A tryptophan on a loop is the landmark of this binding site, joined by small aliphatic residues, an arginine and the chain's final phenylalanine. The target is an acyltransferase from Planctomycetota, possibly a single domain of it, and the binder is a helical miniprotein of 71 residues. Every structure and outcome here comes from computation, not measurement.

Target: MGLPRHELDPAIRDQFDRYILLSNTDADNLRRGALVAPYTKSCGQRLKLAPGATLPYPDNLVIGDDVYIGLWTYIGGGHITLEDRVMIGPHCTVTGGDHRFNPELDDFSGKHKRGPIVIGHGTWLAAGVTVTAGVRIGRANLIAAGAVVTADTPDYAVMAGVPARQIGCSKDF

Starting binder: SEMDRESRFEAIEFILKLMSEVVRAGASTEDAKKLVKQLAELYKEFKPGQIEEFKEKAQQIVDEFIEEQNQ

Modelled complex:
């Protein structure tokens, strides 16, 4: 056990405070959610955002009640719906936007294709999950760590792999 | 209780990590389904005060499965 914070050198205490402000408590996560919610297209109650969760296009997001977005997760462009009680683990990527080839410039600055994403009620994305444009994930899915979901999933699925495939039923848990 | 709920979340989170290991090890869909059922049965008997024992048993089940896949 180290010294109490108030007894630390002021310079060390300032650096320590920067780490504390990134705390992953329910209270701090709710505070971050409350700061972001007014900028979303619509948001229910009790949004929780863990430290580093990044929502650069909040006006495209429809968020239900009791949604949790984990550490360093990116919720990108396109129209994205997170239904009630969705839990998104750390380091996930949910992006509804695609870049297209631009033949005038020989680059990928062309008009992007917007494919909506829906993550169904009560679904849990484990760490490091990627969800690509146009995917509808069903109700109460369990998506294993590191899975890349590129196609719709049925309700109550356990999904794993790259690309994700159904390996079970979430009702069994 | 709050502790019981946290332990149950931790158990499921660990299972999801293990399923990633299984699929990365090249398990067929059918074999992965059998393993998910086995882990679900272990989870049904889970007691919150035994989270570390649960993780050890769950990991052993997956390790033995992966070992058998490599024979």
């Amino acid at each position: 056990m180290g010294l109490p914070r108030h007894e630390l050198d002021p310079a060390i205490r300032d650096q320590f405070d920067r780490y504390i402000l990134l705390s992953n408590t329910d209270a701090d996560n709710l505070r971050r959610g409350a700061l972001v919610a007014p900028y979303t297209k619509s948001c229910g109650q009790r949004l929780k955002l863990a430290p580093g969760a990044t929502l650069p296009y909040p006006d495209n997001l429809v968020i239900g009640d009791d949604v949790y977005i984990g550490l360093w997760t990116y919720i990108g462009g396109g129209h994205i719906t997170l239904e009630d009680r969705v839990m998104i683990g750390p380091h996930c990527t949910v992006t509804g936007g695609d870049h297209r080839f631009n033949p005038e410039l020989d680059d990928f600055s062309g008009k992007h294709k917007r494919g909506p994403i829906v993550i169904g009620h009560g679904t849990w994305l484990a760490a490091g999950v990627t969800v690509t444009a146009g995917v509808r994930i069903g109700r109460a899915n369990l998506i294993a760590a590191g899975a890349v979901v590129t196609a719709d999933t049925p309700d109550y699925a356990v999904m794993a792999g790259v690309p994700a495939r159904q390996i079970g039923c979430s009702k069994d848990f | 209780s709050e502790m019981d709920r946290e332990s149950r979340f931790e158990a499921i989170e660990f299972i999801l990590k293990l399923m990633s290991e299984v699929v990365r090890a090249g398990a067929s869909t059918e074999d992965a389904k059998k393993l998910v059922k086995q882990l679900a049965e272990l989870y049904k008997e889970f007691k919150p005060g035994q989270i570390e024992e649960f993780k050890e048993k769950a990991q052993q089940i997956v390790d033995e499965f992966i070992e058998e896949q490599n024979q």

The binder's first helix lies across the target's Trp124, Leu142 and Ala145, while its second covers Ile167, Asp172 and Phe173. Below, residues numbered up to 71 are the binder's, and higher numbers are the target's. Each round modifies the incumbent, the best design so far, and is compared with it.

Q: Is binding to the target enhanced by S20V+A27Q?

A: No, predicted binding is greatly diminished, and the binder finds no reliable pose. Ser20 had hydrogen-bonded to the backbone of Ala145, and the backbone of loop residue Ala27 to Arg165. Branched valine may be too bulky so close to the target's main chain, though Gln27 could share the blame.

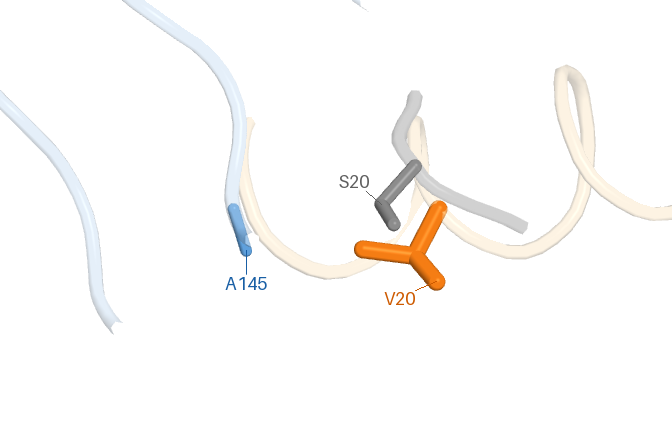
S20V beside Ala145, with the old side chain gray, the new one orange and target residues blue. Each close-up shows one of several predicted models, with close polar atoms joined by dashes; the text goes by what most predictions agree on, which may be fewer bonds.

Q: Does S7A+I12L gain or lose affinity?

A: Neither; computed affinity is about the same, so the starting design stays. Position 7 makes no lasting contact either way. Leu12 keeps isoleucine's hold on Trp124 and Leu142 and adds Phe173, while Met19 picks up Val158 and Phe173. Extra contacts need not bring a gain.

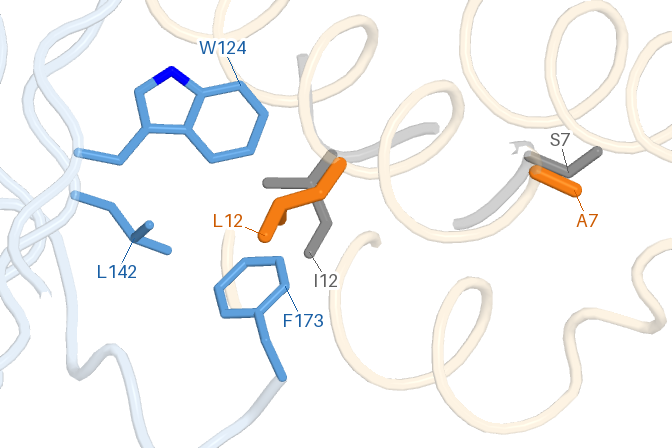
Round 2's I12L and S7A, with the target's Trp124, Leu142 and Phe173.

Q: Is complex formation favoured or disfavoured by F9W+V36Y?

A: Disfavoured, in the model. Trp9 meets Met87 and Trp124 as phenylalanine did. On the second helix, Tyr36 reaches beyond valine's Ile167 and Phe173, even hydrogen-bonding to Asp172 and the Cys169 backbone. But Ile12 loses Leu142, Leu16 loses Ala126 and Ala32 loses Ile167, so the larger rings may disturb the surrounding fit.

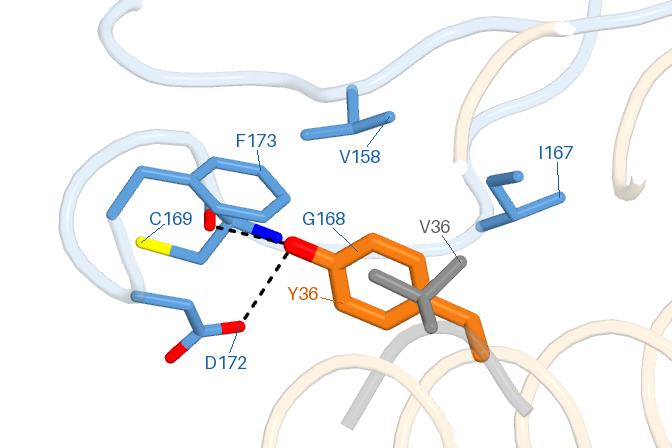
V36Y among the target's Val158, Ile167, Gly168, Cys169, Asp172 and Phe173.

Q: Can I order E13Y+Y43H without worrying about losing binding?

A: No, binding is expected to drop sharply. Tyr13 keeps glutamate's contact with Trp124 and adds Ala126, and His43 still touches Phe173. The contacts don't explain the loss.

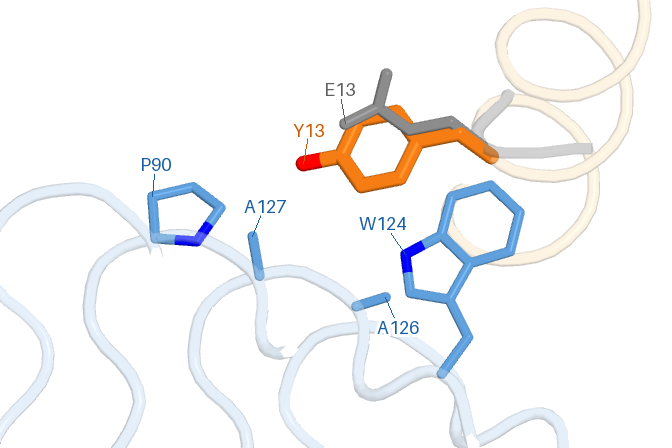
E13Y near the target's Pro90, Trp124, Ala126 and Ala127.

Q: Does L16I+A40S enhance binding?

A: No, it is predicted to diminish it. Leu16 sits at the heart of the first helix's footprint, against Trp124, Ala126, Leu142 and Ala144. Isoleucine, which branches nearer the backbone, keeps only Leu142 and Ala144, and Ile12 also slips off Leu142. Ser40 retains alanine's neighbours, Asp172 and Phe173, so poorer packing around position 16 is the likelier cause.

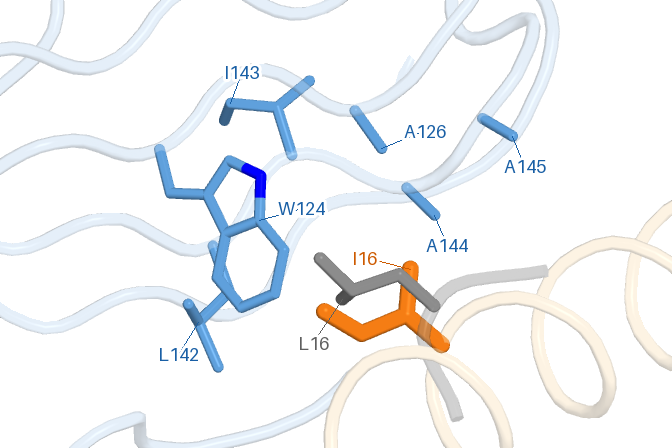
L16I with the target's Trp124, Ala126 and Leu142 through Ala145.

Q: Tell me whether E13Q+K44Y gains or loses affinity.

A: It loses a great deal of predicted affinity, and no convincing complex forms. Glu13 had rested on Trp124, while Lys44 only grazed Asp172. Both substitutions remove a charge, and either could be responsible.

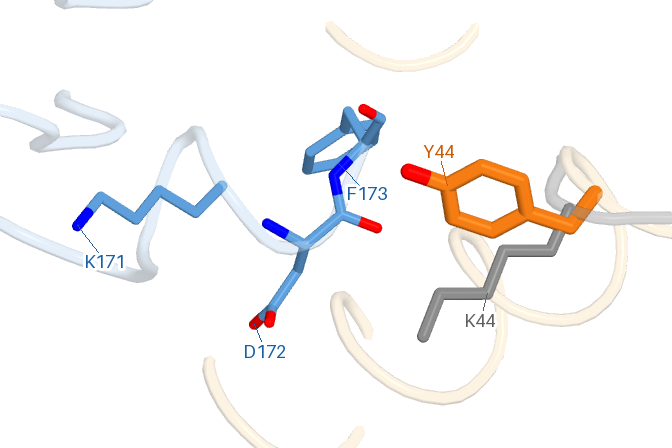
K44Y beside the target's Lys171, Asp172 and Phe173.

Q: Is the complex favoured or disfavoured by E13M+T29L?

A: Strongly disfavoured in the prediction, again without a trustworthy pose. Leucine cannot make Thr29's side-chain hydrogen bond to Arg165, and methionine removes the acid next to Trp124. Glu13 is becoming a common thread, though it has only changed in company.

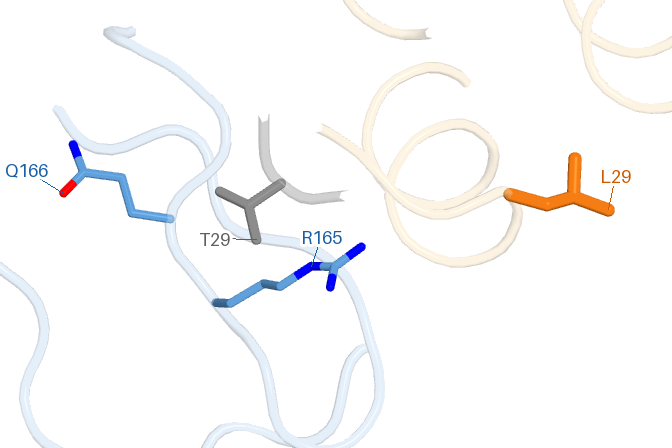
T29L laid onto the incumbent's pose, near the target's Arg165 and Gln166.

Q: Can I order F9M+V36L without risking binding?

A: Yes, modelled binding improves, and this becomes the incumbent. Flexible Met9 keeps phenylalanine's contacts with Met87 and Trp124. Leu36 holds Ile167 and Phe173 and extends to Val158, and Ile12 gains Phe173, although Leu16 lets go of Ala126 and Ala40 of Asp172. Leucine plausibly fills this greasy patch better than valine without tyrosine's bulk, but the credit belongs to the pair.

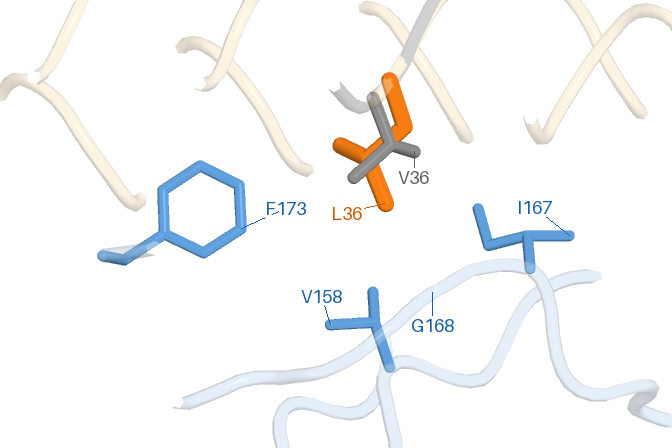
V36L against the target's Val158, Ile167, Gly168 and Phe173.

Q: Is binding enhanced by I12M+S20G?

A: Yes, predicted binding is enhanced, and both substitutions join the incumbent. Met12 touches Trp124, Leu142 and Phe173, as isoleucine did. Gly20 gives up serine's hydrogen bond and only brushes Ala144 and Ala145. Meanwhile, Leu16 regains Ala126 and forms a backbone-to-backbone hydrogen bond with Ala145, and Lys44 bonds to the Asp172 backbone. Removing the side chain may let the helix settle closer, though methionine may contribute too.

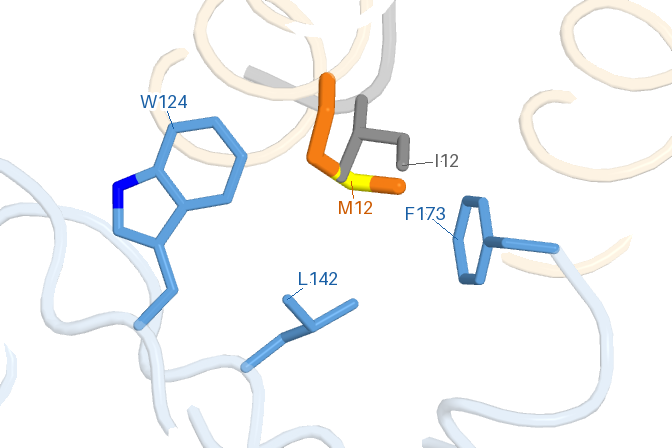
I12M with the target's Trp124, Leu142 and Phe173.

Q: Does E10Q+A40K gain or lose affinity?

A: It loses computed affinity. Position 10 stays clear of the target. Lys40 keeps alanine's contacts, adding a salt bridge to Asp172 and a hydrogen bond to the Cys169 backbone, but Ile15 loses Phe173. The long side chain may disrupt packing around that ring.

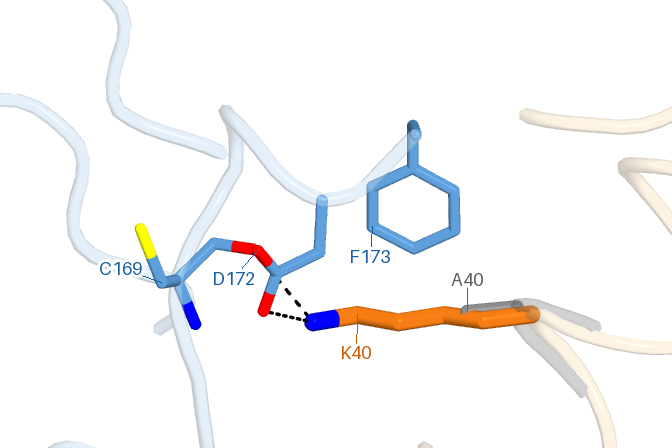
A40K beside the target's Cys169, Asp172 and Phe173.

Q: Does M19I+A40K favour or disfavour complex formation?

A: The model says it disfavours it. Lys40 again pairs with Asp172, and Ile15 again loses Phe173. Shorter Ile19 trades methionine's contact with Ile167 for Ala144, and both Ala27 and Thr29 lose their hydrogen bonds to Arg165. Methionine's reach may help seat that end of the binder.

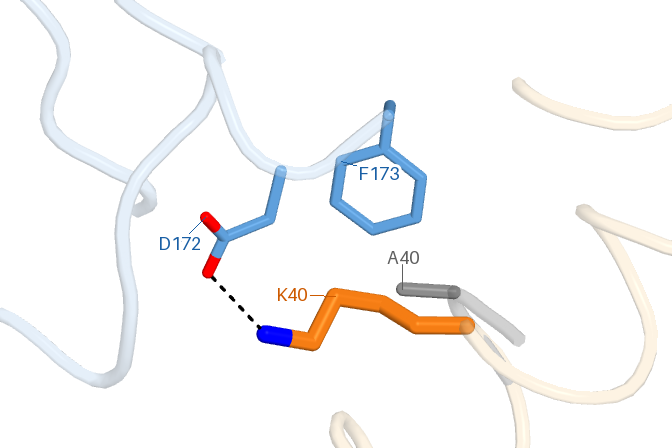
A40K with the target's Asp172 and Phe173.

Q: Can I order M3E+K33E and keep binding?

A: Yes, predicted binding holds steady, and the incumbent stays. Position 3 is off the interface, and Glu33 leans on Ile167 as lysine did. That contact probably uses the side chain's carbon stem, whatever the charge at its tip.

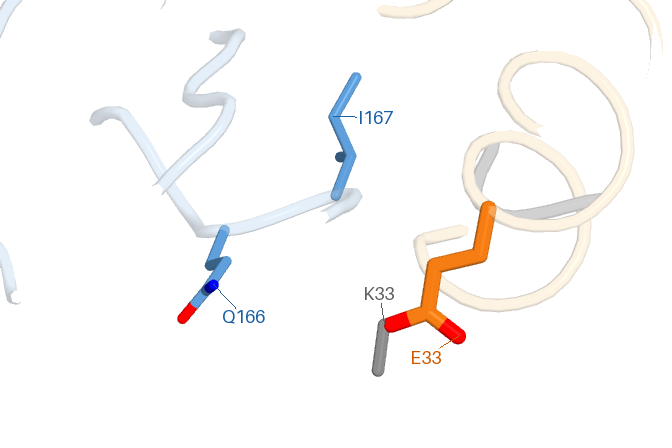
K33E near the target's Gln166 and Ile167.

Q: Is binding enhanced by E13N+A40Y?

A: No, it is greatly diminished in the model. Asn13 still touches Trp124. Tyr40 keeps alanine's neighbours and hydrogen-bonds to the Asp172 backbone, while Lys44 loses its own bond there. Every replacement of Glu13 so far accompanies a large drop, hinting that its charge matters in a way the contacts don't reveal.

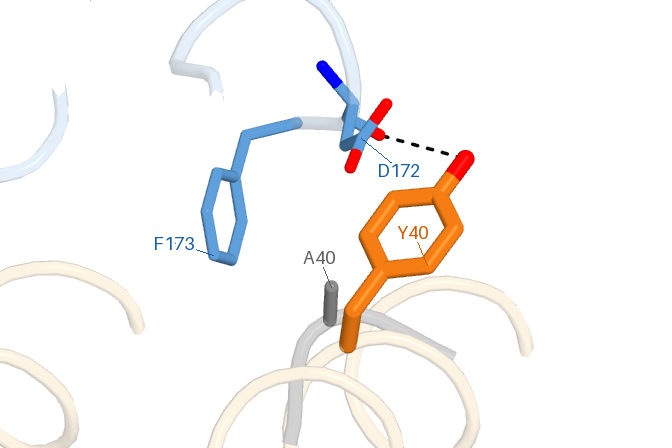
A40Y beside the target's Asp172 and Phe173.

Q: Tell me whether S28P+T29V gains or loses affinity.

A: Neither; predicted affinity is essentially unchanged, and neither substitution is kept. In the loop, Pro28 loses serine's faint touch on Arg165. Val29, shaped like threonine, rests against that arginine without a hydrogen bond, and Ala27's bond to it also goes. These bonds therefore look dispensable.

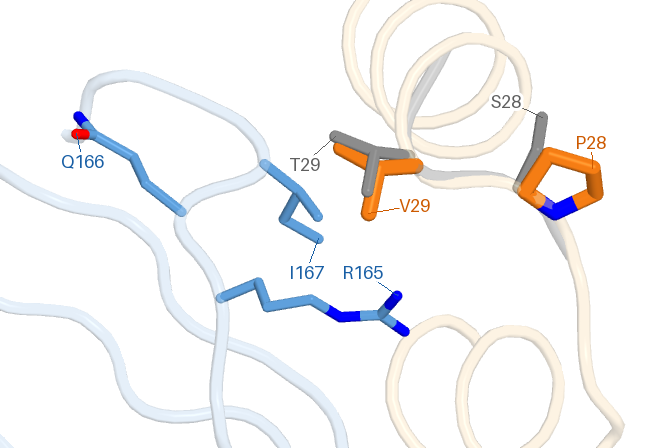
T29V and S28P near the target's Arg165, Gln166 and Ile167.

Q: Is complex formation favoured or disfavoured by G20I+L36E?

A: Heavily disfavoured, with no dependable pose predicted. Isoleucine puts bulk where Gly20 skimmed Ala144 and Ala145, echoing the earlier valine. Glutamate puts a charge where Leu36 nestled among Val158, Ile167 and Phe173. Either could be enough.

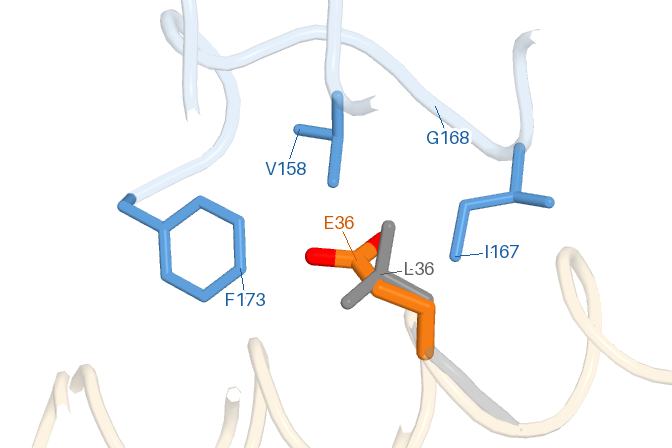
L36E laid onto the incumbent's pose, with the target's Val158, Ile167, Gly168 and Phe173.

Q: Can I order T29D+A32W without losing binding?

A: No, expect a steep fall in binding. Asp29 turns threonine's hydrogen bond into a salt bridge with Arg165, and Trp32 touches Ile167 as alanine did. Met19 gains Phe173 and Val23 gains Gly161, but Ala27 loses Arg165 and Lys33 loses Ile167. The large indole may be shifting the helices, though aspartate is not cleared.

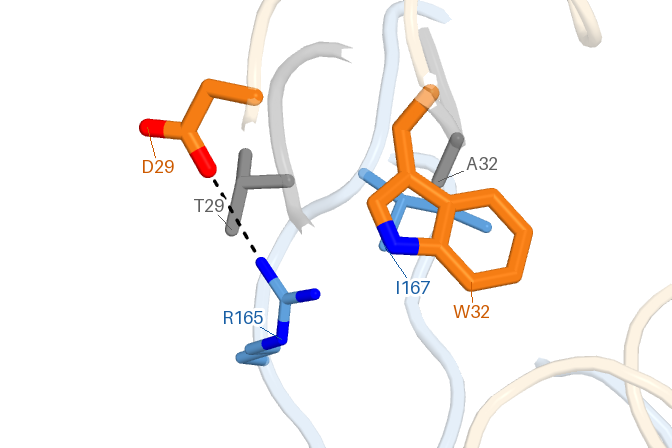
T29D and A32W with the target's Arg165 and Ile167, the old binder laid onto the new pose.

The best design overall comes from round 9 and carries F9M+I12M+S20G+V36L. Its interface is confidently modelled, and it is predicted to bind far better than the start.

Final binder: SEMDRESRMEAMEFILKLMGEVVRAGASTEDAKKLLKQLAELYKEFKPGQIEEFKEKAQQIVDEFIEEQNQ

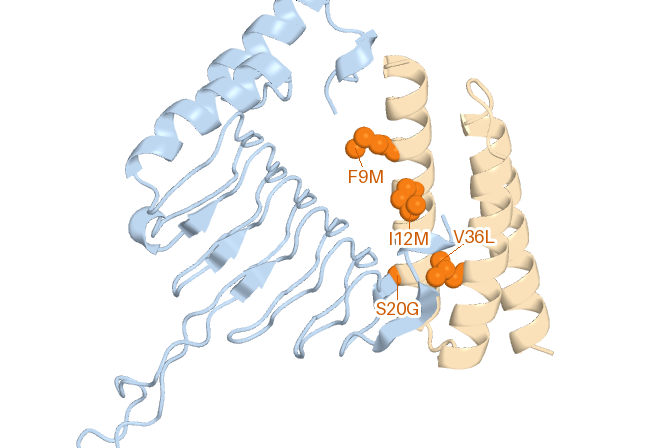
The final complex, with the target pale blue, the binder pale orange and side chains that differ from the start as orange spheres.

So what does this target want? Substitutions always came in pairs, so single-position preferences are inferences, but the predictions favor close, mostly aliphatic packing. On the first helix, that means methionine at 9 against Met87, methionine at 12 and leucine at 16 against Trp124 and Leu142, and methionine at 19 reaching Ile167. Glu13 is best left beside Trp124, and position 20 best kept tiny, with glycine facing Ala145.

On the second helix, they favor leucine at 36 among Val158, Ile167 and Phe173, with small alanines at 32 and 40. Ile15 and Tyr43 complete the packing around Phe173. Position 33 tolerates either charge, and 29 accepts threonine or similarly shaped valine.

The predictions argue against branched side chains at 20, large rings at 32, 36 or 40, and a charge at 36. They also warn against chasing polar contacts at the expense of fit: every variant that added a salt bridge to Asp172 or Arg165 was predicted to bind worse.